Side chain changes in a minibinder against a Helicobacter adenylyltransferase

The target is a probable nicotinate-nucleotide adenylyltransferase from Helicobacter.

Target sequence: MQNIAVFGGSFDPPHLGHLEIIQSVFRFLTIEKLFVVPAFLNPFKTHSLFSPQKRLEWLKILTQDMPLPIEILDFEINQNKPTPTIETINFIQHTYKPQKIYLILGADNLKNLTKWHQYKNLKNQVEFVIIPRAHYKIDSKYQALPVEKIPISSTQIKEMLDKQDSKALEFIPKMILNDILKETNCKTIDKRLSILSNNS

Starting binder sequence: MTREEIAKEAVRRAKAKFPIASKVKDKVKVKEDRLIIAFFFKSGKGKPKAAPIFALEANLDKLLKEAEKVMKEIEKEINA

Predicted starting complex, target first:
């Protein structure tokens, strides 16, 4: 296996911005495969809105019919704990023995990147490729993907869903939309009737 | 024209403009919320590379322009 890319994240939930990143990865990098790696839990958060198993399922649904070499990797979810990125990279190195790994991360991670577990070891094993984010400067030493800034985050989508804001529907891929709406109805007991009336 | 037919027509017109088109395979997939055009080609002795276009709308002029841009990028890589 020659060159690969690794795109990690919570995907809580997956959204159209994630798909734009996937397009850009294939357009601007020369790779044999993209690994998309959902986290069990983001180490900087105390919880996720959607279960690891649902997030994994939704990523598979979104990518399974794409004519692109994408693999959804369940390694971090199967650890059943927050997993440092270096452990995922070590697993990929031993399992697939790639010649080069592009690690895809958002510009918002750059401030804390040197604090990541075993950062020096990670830095020696991967090439960092940065997704531009609004209001985040990218040091010229990093390769950046030439993408338009992503106008939405999973956090904003979760806030919209909690408030019954129908704008959330513009950012959620339709293939997983009904399942996402079903999952959120079980978590907003006082809002159930309001959800039903807005859907008519 | 269906969304698939529009995408296939854009691909056909774009490829017709480039002599290297015989070295480029294509696939079109139609999804509920988008369509995907993917070009496949070899650059040197490496494995085939995929170059996708994700589009929300089936607009012939827009798809043709993007397909031509991608074909030009492919031509540069093949000729490098």
């Amino acid at each position: 296996m020659q060159n690969i890319a690794v795109f990690g994240g919570s995907f809580d939930p997956p959204h159209l911005g994630h798909l734009e990143i996937i397009q850009s990865v294939f357009r601007f990098l020369t790779i044999e495969k993209l690994f998309v790696v959902p986290a069990f839990l983001n180490p900087f958060k105390t919880h996720s809105l959607f279960s690891p198993q649902k997030r994994l399922e939704w990523l598979k649904i979104l990518t399974q019919d794409m004519p692109l070499p994408i693999e959804i990797l369940d390694f971090e979810i199967n650890q059943n704990k927050p997993t440092p990125t270096i452990e995922t990279i070590n697993f990929i190195q031993h399992t697939y023995k790639p010649q080069k790994i592009y690690l895809i991360l958002g510009a918002d991670n750059l401030k804390n990147l040197t604090k990541w577990h075993q950062y020096k070891n990670l830095k020696n094993q991967v090439e960092f490729v940065i997704i531009p984010r609004a209001h985040y400067k990218i040091d010229s030493k990093y390769q950046a993907l030439p993408v338009e800034k992503i106008p939405i985050s999973s956090t904003q989508i979760k806030e919209m869903l909690d408030k019954q804001d129908s704008k959330a529907l513009e950012f959620i891929p339709k293939m997983i939309l009904n399942d996402i709406l079903k999952e959120t109805n079980c978590k907003t007991i006082d809002k159930r009737l309001s959800i039903l009336s807005n859907n008519s | 024209m269906t969304r698939e037919e529009i995408a296939k027509e854009a691909v056909r017109r774009a490829k017709a403009k480039f002599p290297i088109a015989s070295k480029v395979k294509d696939k079109v997939k139609v999804k509920e919320d988008r369509l995907i055009i993917a070009f496949f080609f070899k650059s040197g002795k490496g494995k085939p590379k995929a170059a996708p276009i994700f589009a929300l709308e089936a607009n012939l002029d827009k798809l043709l322009k993007e397909a031509e841009k991608v074909m030009k990028e492919i031509e540069k890589e093949i000729n490098a």

Every structure and outcome here is a computed prediction, and none rests on a measurement.

Trial 1 makes F40T in the starting binder, which serves as the template, the best design so far. Phe40, on the binder's second strand, rests against target Pro67. The mutation is computed to be strongly unfavorable, and the variant cannot be placed reliably on the target. Aromatic rings stack well on proline, and the small, polar threonine probably cannot supply that surface.

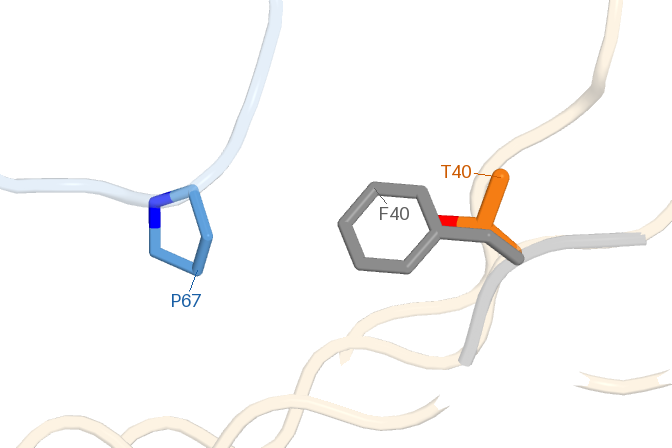
F40T is overlaid on the template's pose beside target Pro67, with the old side chain gray, the new one orange and the target blue. Throughout, dashed lines are the polar contacts of just the one model drawn; the text counts only contacts that most of the models share.

Trial 2 introduces E66R on the binder's third helix, where Glu66 forms a salt bridge with target Arg27. A large predicted loss follows, with no dependable model of the complex. Reversing the charge likely turns an attraction into a repulsion.

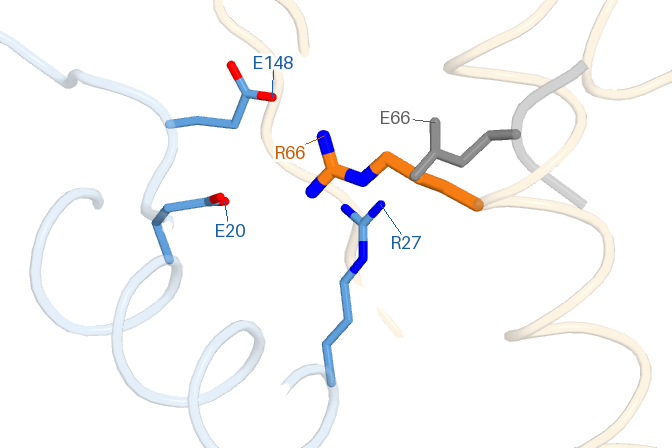
E66R is shown with target Glu20, Arg27 and Glu148.

Trial 3 tests K49R on the binder's third strand, where Lys49 only grazes target Phe26, Arg27, Leu29 and Thr30. The mutation is computed to be favorable and enters the template. Arg49 hydrogen-bonds to the backbone of target Phe26, Arg27 and Leu29 and lies against Thr30, while binder Pro52 gains a backbone hydrogen bond to target Arg27. Arginine's broad, charged tip can reach several carbonyl oxygens at once, which may account for its advantage in this template.

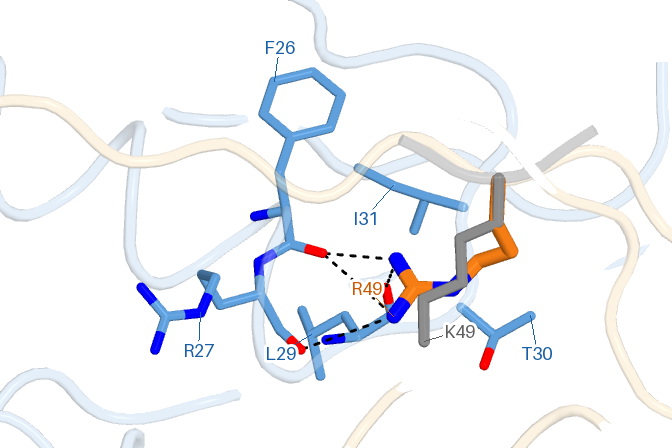
K49R is shown with target Phe26, Arg27, Leu29 and Thr30.

Trial 4 makes V70E on the binder's third helix, where Val70 leans on target Arg27. The predicted loss is large, and the binder's position becomes uncertain. An acid near arginine looks attractive, but this spot may need a nonpolar contact, and burying a charge is costly.

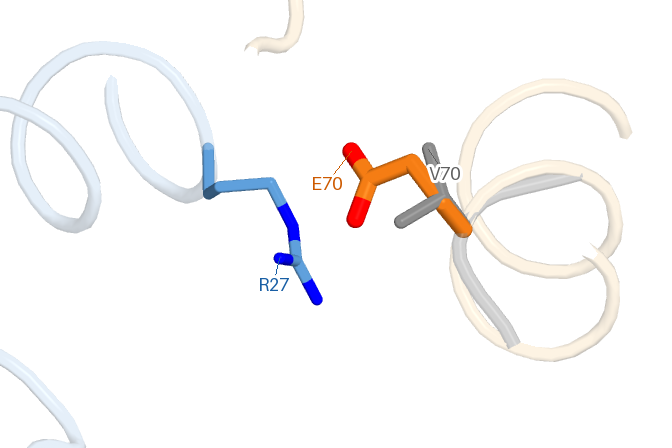
V70E is overlaid on the template's pose beside target Arg27.

Trial 5, R49Y, replaces the binder arginine that bonds to the target backbone at Phe26, Arg27 and Leu29. It is computed to be strongly unfavorable, leaving no trustworthy complex. Tyrosine's rigid, neutral ring probably suits these carbonyls less well than a flexible, positive side chain.

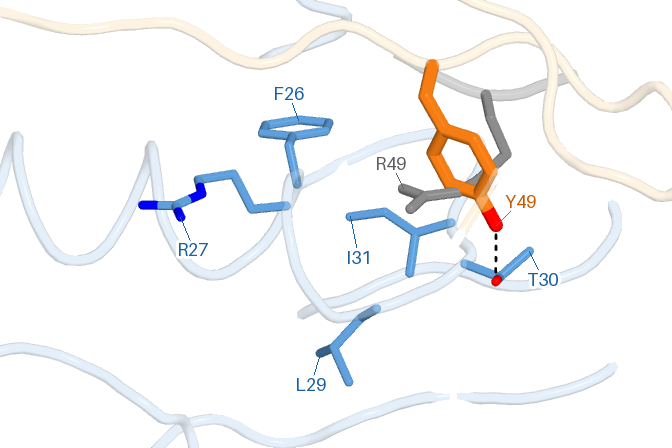
R49Y is shown with target Phe26, Arg27, Leu29 and Thr30.

Trial 6 tests K69R on the binder's third helix, where Lys69 sits near the similarly charged target Arg27. The result is a predicted loss. Arg69 remains near Arg27, and a new contact between binder Leu56 and target Leu16 does not compensate. The bulkier positive group may be harder to accommodate, though the contacts do not establish why.

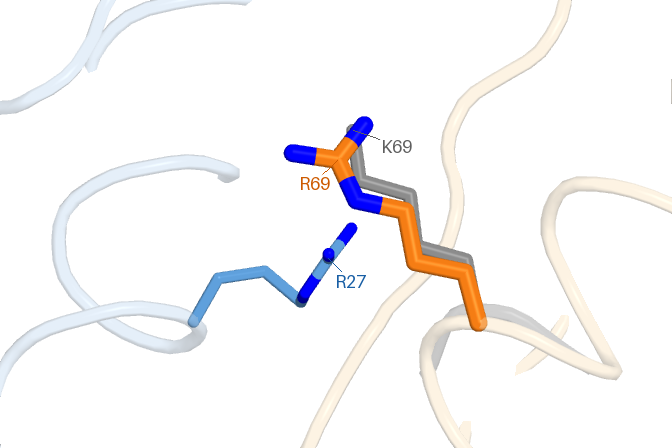
K69R is shown with target Arg27.

Trial 7 makes R49L, again replacing the binder arginine that meets the target backbone and Thr30. A large predicted loss results, and no reliable arrangement emerges. Leucine's side chain has neither charge nor hydrogen-bond donors, so it likely offers little to this polar site.

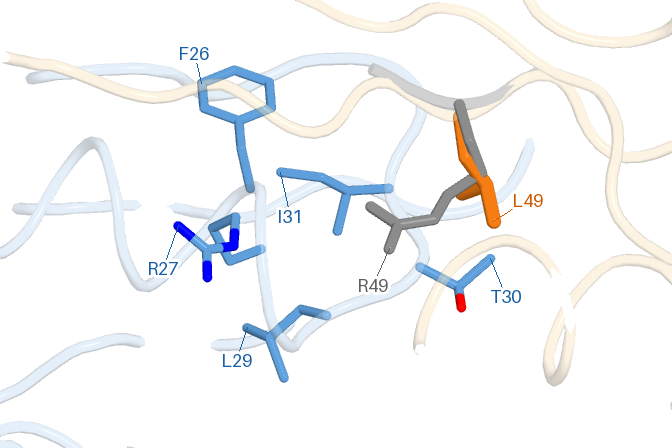
R49L is overlaid on the template's pose near target Phe26, Arg27, Leu29 and Thr30.

Trial 8 introduces E77Y on the binder's third helix, where Glu77 hydrogen-bonds to target Thr30. This is computed to be strongly unfavorable, and the complex cannot be modelled with confidence. Tyrosine can also form hydrogen bonds, but its ring may misplace the hydroxyl or crowd its neighbors.

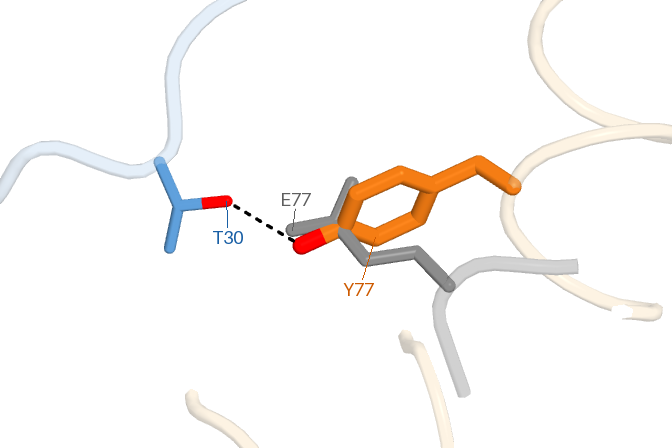
E77Y is shown with target Thr30.

Trial 9 tests E73Q on the same helix, where binder Glu73 makes a salt bridge with target Arg27. The prediction is essentially unchanged, and the template keeps glutamate. Gln73 instead hydrogen-bonds to the backbone of Arg27, suggesting that a neutral polar contact can stand in for the charge here.

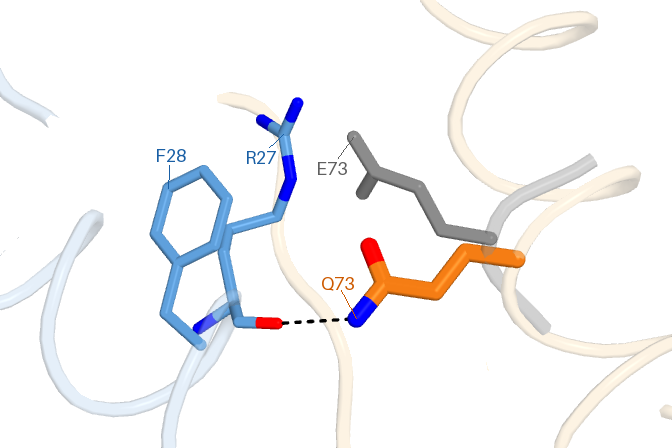
E73Q is shown with target Arg27 and Phe28.

Trial 10, E66F, returns to binder Glu66 and its salt bridge with target Arg27. The predicted loss is large, with no credible placement of the binder. Since both a positive and a neutral replacement fare badly, the missing negative charge is the likely common cause.

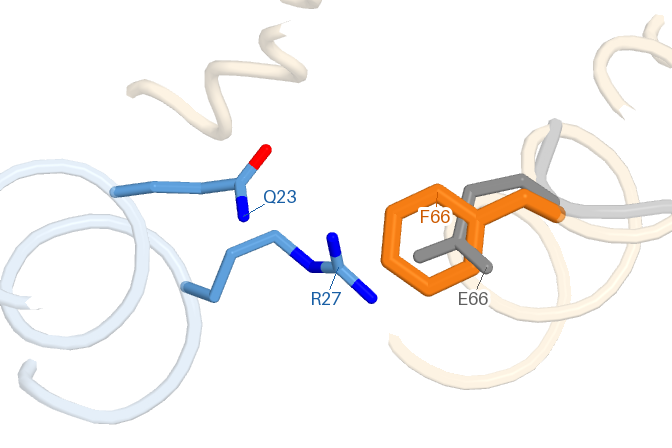
E66F is overlaid on the template's pose near target Gln23 and Arg27.

Trial 11 makes R49V, where binder Arg49 reaches the backbone of target Phe26, Arg27 and Leu29. The mutation is computed to be strongly unfavorable, and the binding geometry is left unresolved. Short, nonpolar valine presumably cannot reach or satisfy those backbone groups.

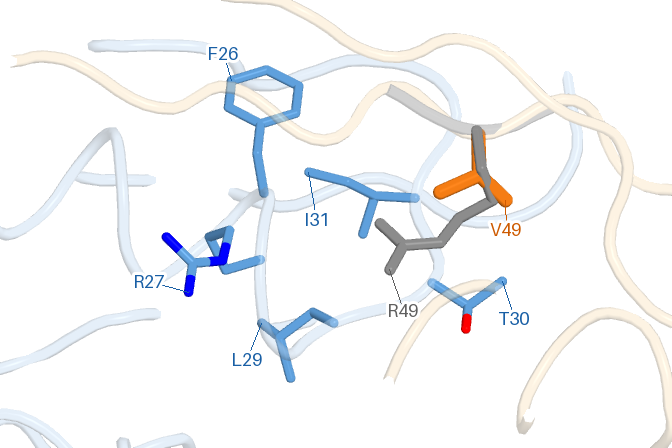
R49V is overlaid on the template's pose near target Phe26, Arg27, Leu29 and Thr30.

Trial 12 introduces A50I on the binder's third strand, where Ala50 makes only faint contact with target Phe26, Leu68 and Pro69. It brings a predicted gain, and the template now carries K49R/A50I. Ile50 settles against target Pro69, and binder Lys31 gains a hydrogen bond to the backbone of target Gln64. The larger nonpolar side chain probably fills space that alanine leaves open.

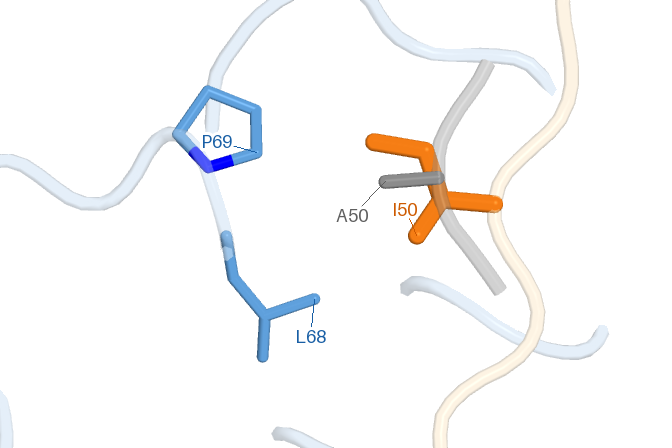
A50I is shown with target Leu68 and Pro69.

Trial 13 tests D33N in a binder loop, where Asp33 touches target Lys174 and Met175 and hydrogen-bonds to their backbone. It is computed to be unfavorable. Asn33 keeps only a contact with Lys174, without the hydrogen bonds. Binder Lys31 trades its bond to target Gln64 for a salt bridge with target Asp65, which binder Lys29 no longer touches. A carboxylate is likely the better acceptor for these backbone amides.

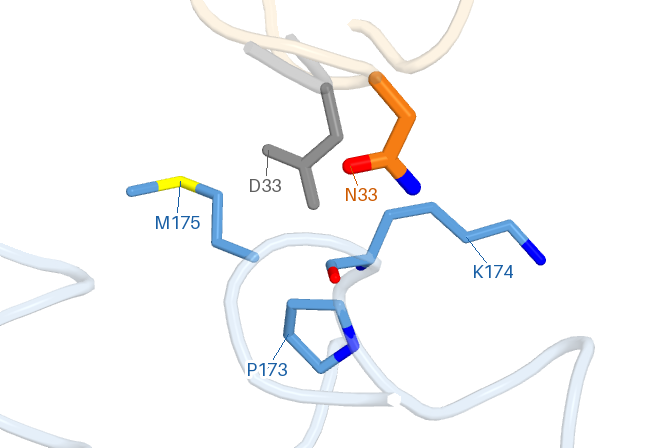
D33N is shown with target Pro173, Lys174 and Met175.

Trial 14 makes R34Y in the same loop, where binder Arg34 lies against target Leu19. The outcome is a predicted gain, and the template becomes R34Y/K49R/A50I. Tyr34 covers target Leu16 as well as Leu19, and a ring plausibly suits these leucines better than a charged group. Other shifts may contribute: binder Asp33 meets target Pro173, and binder Phe54 exchanges target Ile22 for Glu20. Binder Lys29 and Lys31 rearrange as in trial 13, so their shift alone explains neither outcome.

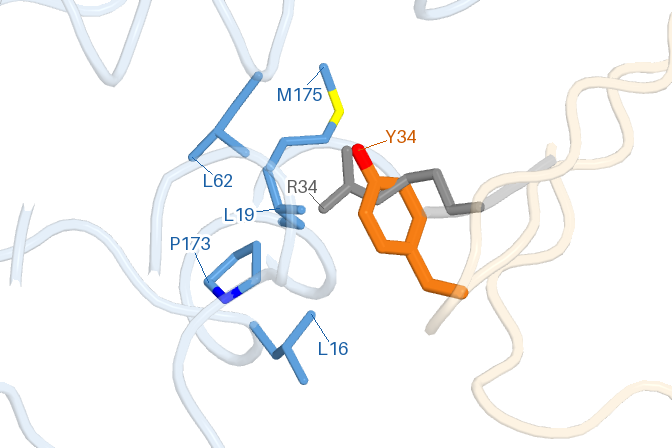
R34Y is shown with target Leu16, Leu19, Leu62, Pro173 and Met175.

Trial 15, R49K, restores lysine where binder Arg49 bonds to the target backbone and touches Thr30. The change is computed to be about neutral, and arginine stays. Lys49 gives up the backbone bonds but touches and hydrogen-bonds to target Thr30. Arginine's advantage in trial 3 therefore seems to depend on the surrounding design, while a long, positive hydrogen-bond donor is common to both tolerated residues.

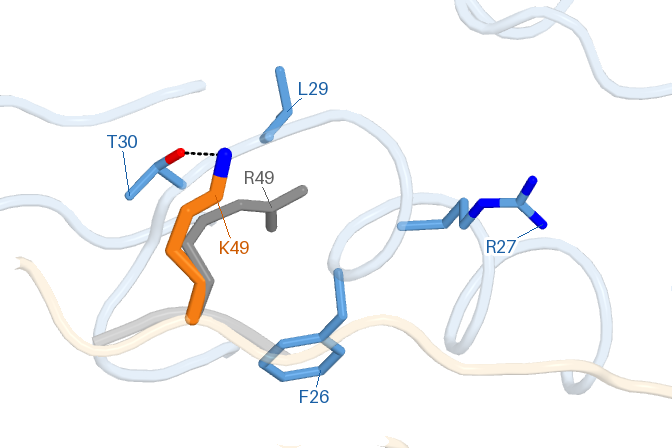
R49K is shown with target Phe26, Arg27, Leu29 and Thr30.

Trial 16 tests I50V, where binder Ile50 rests on target Pro69. There is no clear predicted gain or loss, so the template keeps isoleucine. Val50 contacts target Phe26, Leu68 and Pro69, suggesting that either branched side chain fills the site. Binder Lys31 and Val70 gain contacts with target Asp65 and Arg27, respectively, perhaps offsetting the loss of binder Arg49's bonds to the target backbone.

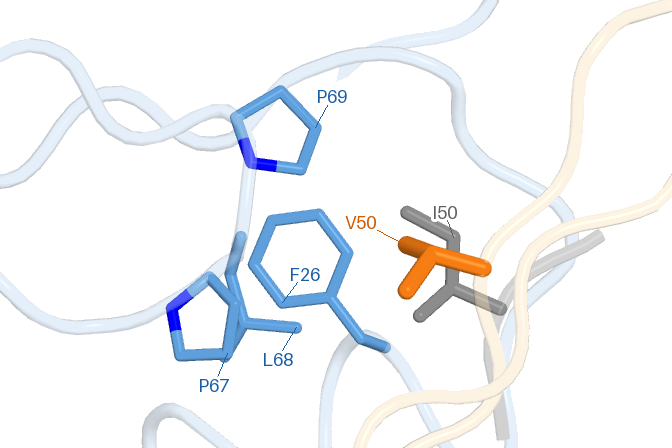
I50V is shown with target Phe26, Pro67, Leu68 and Pro69.

The best design overall is the trial 14 template, R34Y/K49R/A50I, with a large predicted gain over the start and a confidently modelled interface.

Final binder sequence: MTREEIAKEAVRRAKAKFPIASKVKDKVKVKEDYLIIAFFFKSGKGKPRIAPIFALEANLDKLLKEAEKVMKEIEKEINA

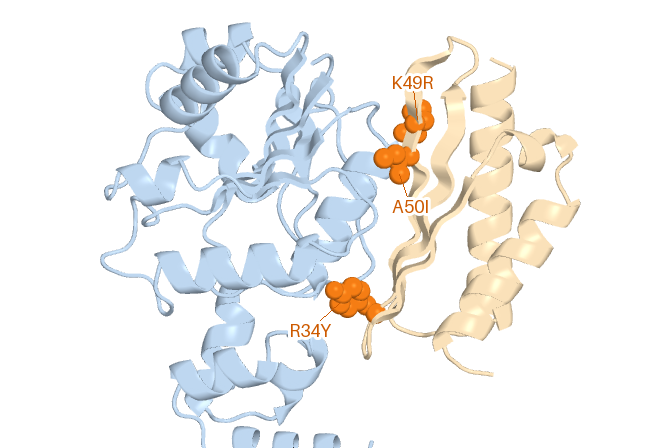
The final complex shows the target in pale blue, the binder in pale orange and the R34Y/K49R/A50I side chains as orange spheres.

The predictions favor a binder that covers the target's nonpolar patches. Binder Ile36, Ala38 and the aromatic Phe40 gather around target Pro67, isoleucine or valine at binder position 50 meets target Pro69, and binder Tyr34 covers target Leu16 and Leu19. Binder Pro52 and Phe54 also lie along the target helix around Gln23, although no trial varies them.

Among the binder's polar positions, the predictions favor arginine or lysine at 49 near target Thr30, aspartate at 33 for the backbone of target Lys174, and glutamate at 66 for target Arg27. Position 73 accepts glutamate or glutamine, and position 77 prefers glutamate to tyrosine. The predictions argue against threonine at 40, nonpolar or aromatic residues at 49, removing the negative charge at 33 or 66, arginine at 69, and glutamate in place of Val70.